# Designing a minibinder for a BFN domain-containing protein

Target, a BFN domain-containing protein: MVQMKVRGLLFDPRGNMYIVVLEDDTRTLPIWVGIPEANAIALELEKVLTPRPMTHDLIRNILESLNVSVQKIVVNDLRDNTYFATITLGRNGESVEVDSRPSDAIALALRTASPIYVDEVVLRMQSIESLDEWLKNVKPEDFGKSNA

Starting binder: GLDFSGMSPKELALVIKLYRAGTDIIDKYDIDADAVSEAFQRAFRKLFKKYPRAARVLREMLREYARRRRQ

All structures and binding effects described here are computed predictions, not experimental measurements.

## The binder's N-terminal loop and first helix

What does K10D, near the start of the binder's first helix, do?

Result: The edit is predicted to diminish binding. Binder K10 donates a hydrogen bond to the backbone of target M125, and the mutant cannot be placed reliably on the target. Aspartate is shorter, negative and unable to donate that bond, which may explain the loss. The starting design remains the template, the best design so far and the one that receives each new edit.

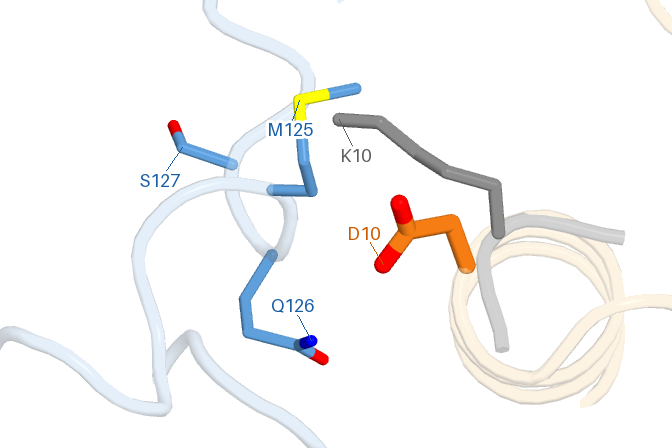
K10D beside target M125, Q126 and S127, with the old side chain in gray, the new one in orange and target residues in blue. In every panel, a dashed line is a polar contact in that particular model; only those that persist from model to model count as bonds in the text.

How does M7L, in the loop before that helix, affect binding?

Result: Predicted affinity falls. Binder M7 rests against target W32 and forms a backbone hydrogen bond with it, whereas the mutant has no dependable bound structure. Leucine is also hydrophobic, but its branched side chain may follow the tryptophan ring less easily than flexible methionine does. The template keeps M7.

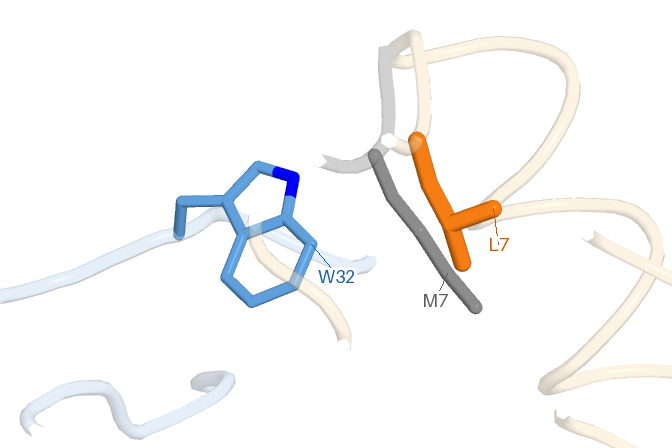
The binder edit M7L next to target W32.

What happens when A21V enlarges a side chain farther along the first helix?

Result: The edit is predicted to be tolerated, with about the same binding. Alanine and valine both touch target L135. Elsewhere, binder K17 gains a salt bridge to target D132, while hydrogen bonds to target D142 and K145 disappear. These and other shifts may offset one another, and the edit is not carried forward.

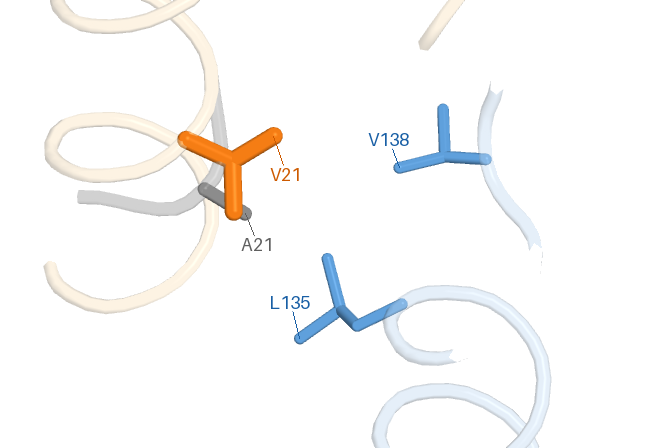
A21V with target L135 and V138.

What comes of L12F, which puts an aromatic ring opposite the target's strands?

Result: This mutant is predicted to bind less well. Binder L12 nestles against target I19, P30 and W32, a hydrophobic patch, and with phenylalanine the binding mode becomes uncertain. The ring is similarly nonpolar, so its bulk and flat shape are the likelier problem. The template retains L12.

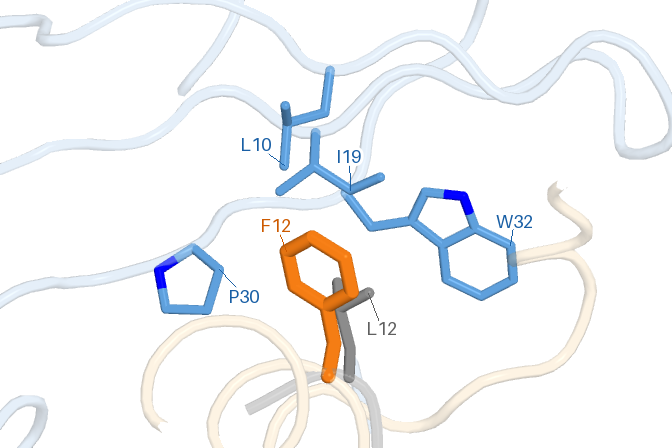
L12F among target L10, I19, P30 and W32.

How does L12N, a polar edit at the same position, compare with the template?

Result: It is predicted to be damaging. No reliable complex emerges to show how asparagine would meet target I19, P30 and W32. An amide there would probably shed water without finding good hydrogen-bond partners. Together, L12F and L12N suggest that the patch needs both the nonpolar character and the shape of leucine, which stays.

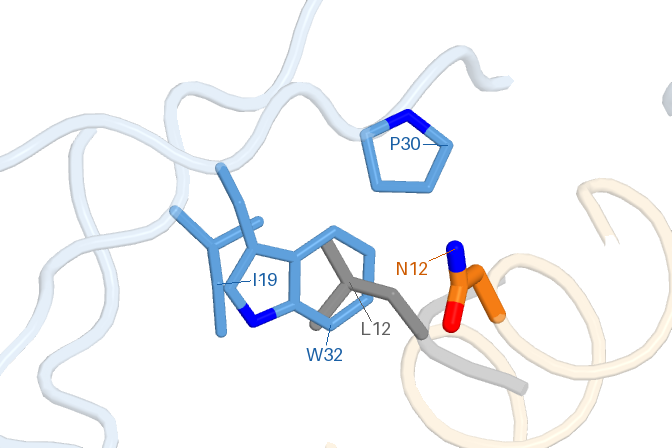
L12N facing target I19, P30 and W32.

What follows when L18V shortens another leucine in the first helix?

Result: Predicted affinity holds steady. Valine preserves the contact that binder L18 makes with target L131, suggesting that a smaller hydrophobic group suffices here. Binder K17 also picks up a salt bridge to target D132, and binder F40 reaches target L135, without a clear net benefit. The template is unchanged.

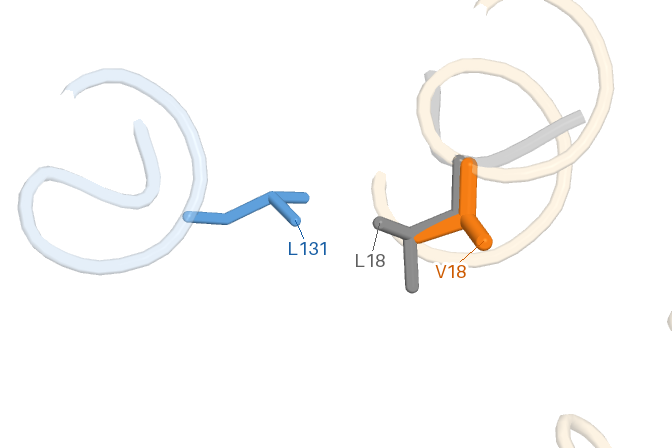
L18V alongside target L131.

Does S5T, which adds a methyl group in the N-terminal loop, change anything?

Result: The edit is predicted to be neutral. Binder S5 only grazes target G15 and W32, and threonine makes no lasting contact with the target. The position seems too peripheral for this exchange of small hydroxyl-bearing residues to matter, and S5 stays.

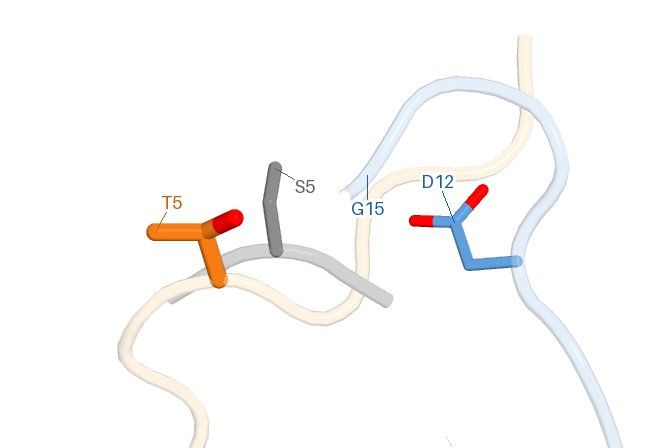
S5T near target D12 and G15.

## Around target F143 and W32

What is the effect of A35I in the binder's second helix?

Result: It is predicted to be tolerated, without improving binding. Binder A35 scarcely reaches target F143, while the longer isoleucine lies against its ring. The salt bridge from binder K17 to target D132 appears too, but binder R42 loses its hydrogen bond to the backbone of target D142. An added hydrophobic contact need not make a better design, and the template keeps A35.

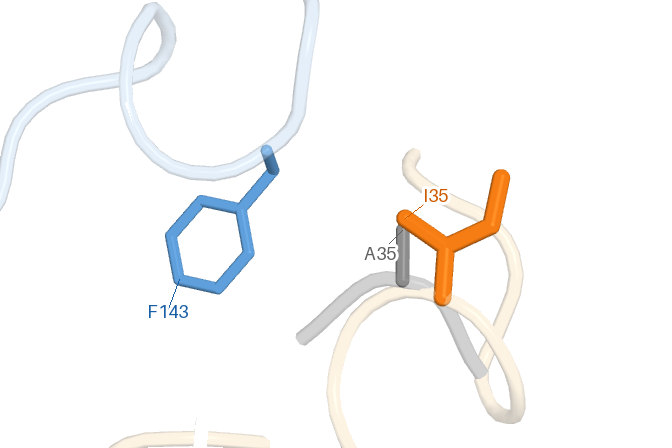
A35I beside target F143.

How does the binder respond to F4I in its N-terminal loop?

Result: Predicted affinity falls, and the edit is set aside. Binder F4 lies against target D12, I19 and W32 and makes a backbone hydrogen bond to that aspartate. The mutant's position on the target is uncertain. Isoleucine branches close to the backbone and may lack the reach and flat face needed to cover this surface.

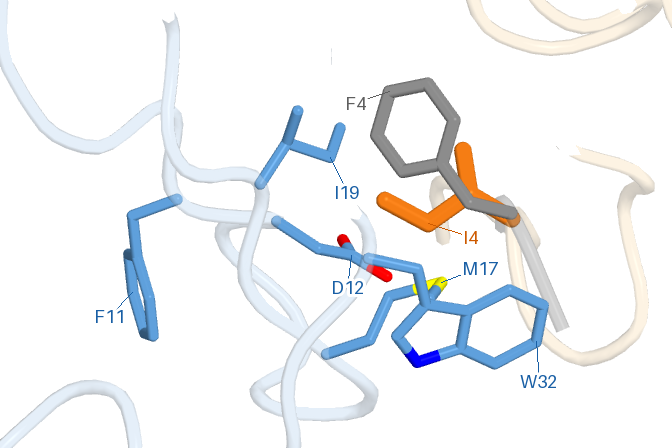
F4I with target F11, D12, M17, I19 and W32.

## The target's segment from Q126 to P140

What does A13Y, in the binder's first helix, do to the interface?

Result: The edit is predicted to boost binding, and this mutant becomes the template. Binder A13 touches target Q126. Tyrosine keeps that contact, extends across target T28, S127, I128 and L131, and forms a hydrogen bond with target D132. The likely benefit is a ring that fills space left open by alanine, tipped with a hydroxyl that suits a carboxylate.

Neighbouring contacts adjust as well. Binder K10 meets target Q126, and binder K17 touches target L135 and hydrogen-bonds to the backbone of target T26, while binder L14 loses contact with target I128.

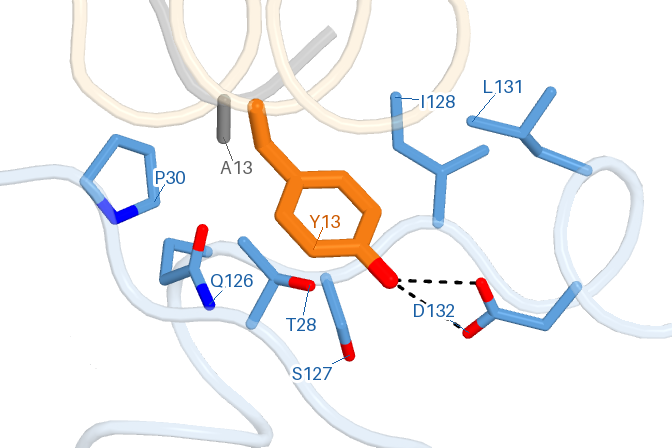
A13Y among target T28, P30, Q126, S127, I128, L131 and D132.

What happens when L18R brings a positive charge to the same helix?

Result: Predicted affinity falls sharply. In the template, binder L18 sits against target L131 and L135, and with arginine no convincing bound arrangement is found. These leucines offer nothing to compensate a buried charge. Since valine is tolerated here on the earlier template, nonpolar character appears to matter more than exact size. L18 is retained.

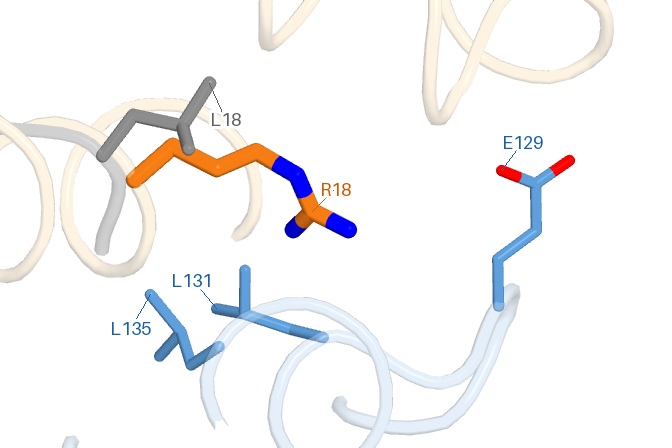
L18R near target E129, L131 and L135.

How does Y29V, at the far end of the first helix, fare?

Result: It is predicted to be advantageous and joins A13Y in the template. Valine touches target P140, as the tyrosine does, and binder I25 and K28 now meet that proline too. Binder Y13 also settles against target D132. In exchange, binder L18 and A21 lose contact with target L135, and binder V36 with target F143. The smaller side chain may let the end of the helix fit more closely around the proline.

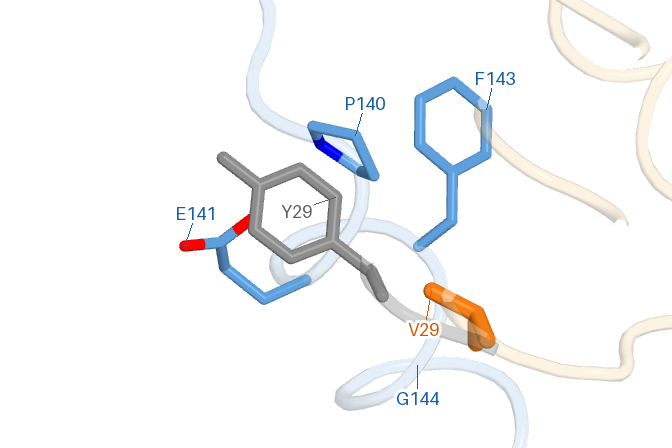
Y29V with target P140, E141, F143 and G144.

What is the outcome of Y13E, which trades a phenol for a carboxylate?

Result: The edit is predicted to diminish binding greatly. Binder Y13 spans target Q126, S127, I128 and L131 and hydrogen-bonds to target D132, while the mutant has no trustworthy placement. Glutamate removes the broad ring and would bring a negative charge toward the aspartate, so lost packing and repulsion could both contribute. The template keeps Y13.

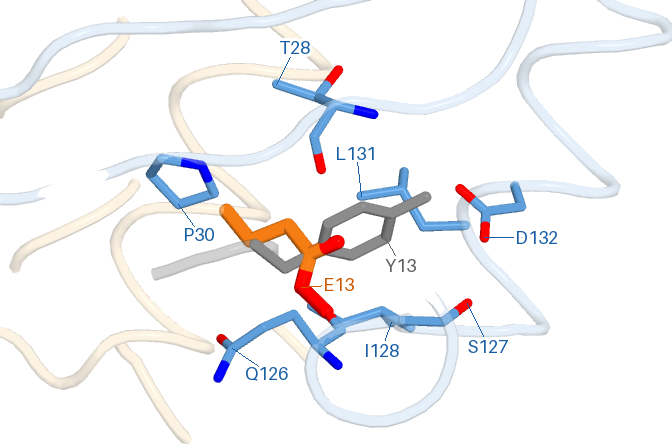
Y13E beside target Q126, S127, I128, L131 and D132.

What does L47F do from the binder's third helix?

Result: It is predicted to be severely damaging and is not adopted. Binder L47 leans on I128, in a target loop, and the mutant yields no reliable complex. A rigid ring might crowd that loop or disturb the binder's own helices, though the original contact alone does not explain so large a loss.

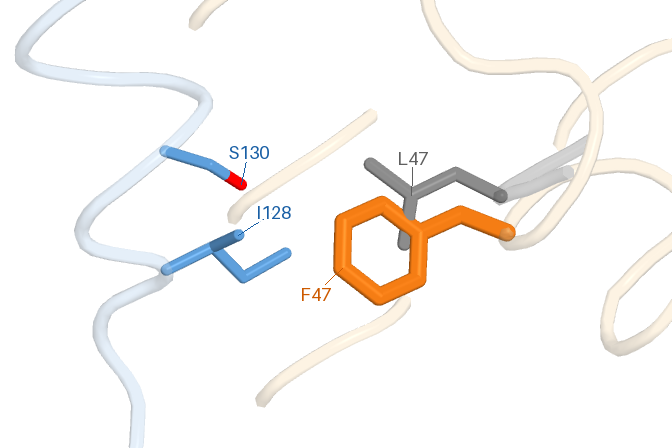
L47F next to target I128 and S130.

## The strand surface at target R7

How does R20I, which removes a charge from the first helix, affect binding?

Result: Predicted affinity rises, and the edit enters the template. Binder R20 forms a salt bridge with target E23, but it also lies against target R7, another positive side chain. Isoleucine gives up the salt bridge and keeps the contact with R7, perhaps along its hydrocarbon stem. Relief from like-charge repulsion probably outweighs the lost attraction, so a salt bridge is best judged together with the charges around it.

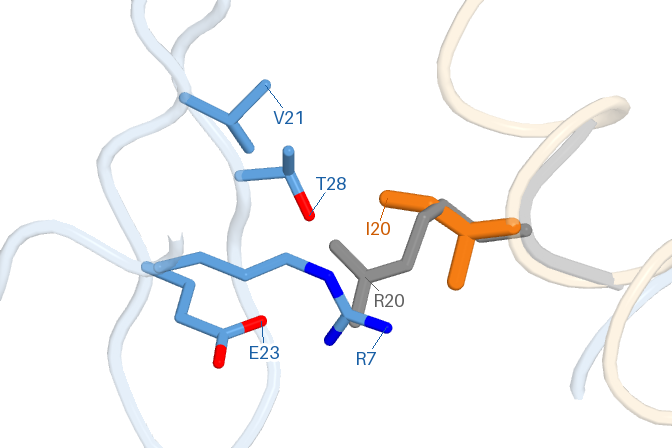
R20I with target R7, V21, E23 and T28.

## The target helix bearing L131, D132 and W134

What comes of F44H, in the loop after the binder's second helix?

Result: The edit is predicted to boost binding and is carried forward. Histidine touches target L131 and W134 just as phenylalanine does, so the contacts do not explain the gain. A smaller, more polar ring might suit a partly exposed site, but that is conjecture.

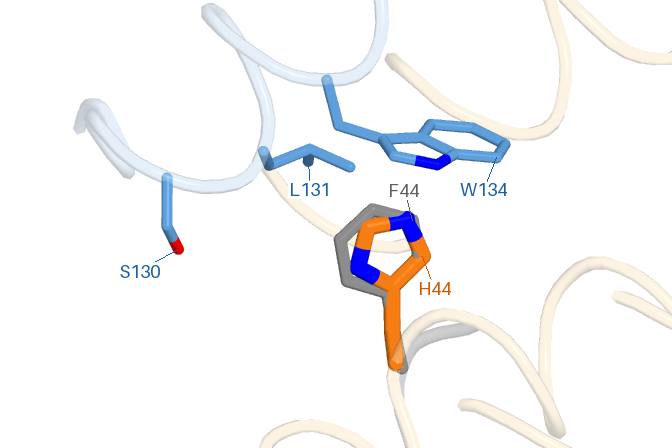
F44H beside target S130, L131 and W134.

And what does histidine do in the first helix, as Y13H?

Result: Predicted affinity falls steeply, and the template retains Y13. Histidine still touches target Q126 and I128, adds target P30 and hydrogen-bonds to the Q126 backbone. However, it loses the tyrosine's contacts with target S127, L131 and D132, including the hydrogen bond to D132. The backbone hydrogen bond from binder P9 to target Q126 also disappears. Alanine, glutamate and histidine all fall short of tyrosine here, suggesting a need for both a broad ring and a donor that reaches the aspartate.

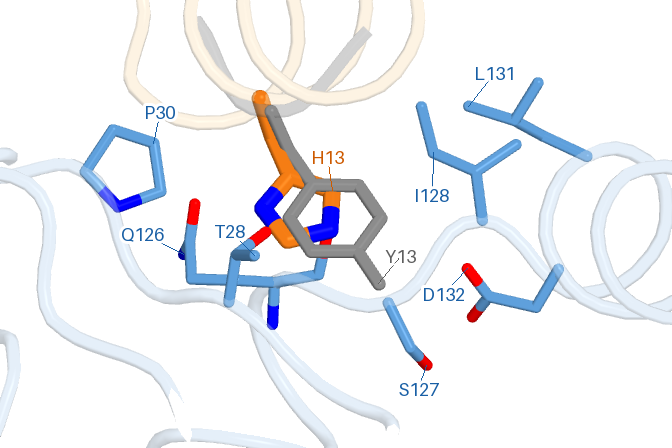
Y13H among target P30, Q126, S127, I128, L131 and D132.

## The whole interface

The best design overall carries A13Y, R20I, Y29V and F44H. Its predicted binding is far better than that of the starting binder, and its interface is modelled with confidence.

Final binder: GLDFSGMSPKELYLVIKLYIAGTDIIDKVDIDADAVSEAFQRAHRKLFKKYPRAARVLREMLREYARRRRQ

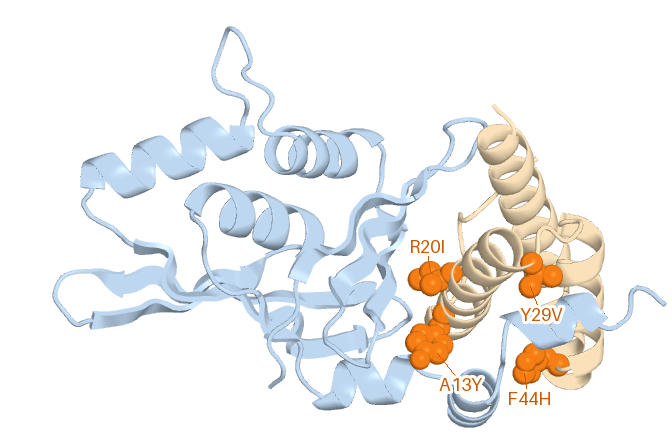
The final complex, with the target in pale blue, the binder in pale orange and the side chains that differ from the start as orange spheres.

On the target's strands, the predictions favor closely fitted hydrophobic side chains. Binder F4, L12 and I16 gather around target I19, with L12 also covering target P30 and W32. Phenylalanine is preferred to isoleucine at binder position 4, methionine to leucine at 7, and leucine to phenylalanine or asparagine at 12. Beside target R7, uncharged isoleucine at binder position 20 is favored over arginine.

Along target M125 to L135, the predictions favor nonpolar packing combined with well-placed hydrogen bonds. Binder Y13 is central, laying its ring across this segment and bonding to target D132, which also pairs with binder K17. Binder K10 supplies a long donor to the target backbone. Leucine or valine suits binder position 18, histidine suits 44, and leucine suits 47. Farther along, compact valine at binder position 29 is favored against target P140, while binder I25, I31, A39 and F40 surround target F143.

The changes to avoid, according to the predictions, are a negative charge at binder position 10 or 13, a shorter ring at 13, polar or charged groups at the hydrophobic positions 12 and 18, and phenylalanine in place of the leucines at 12 and 47.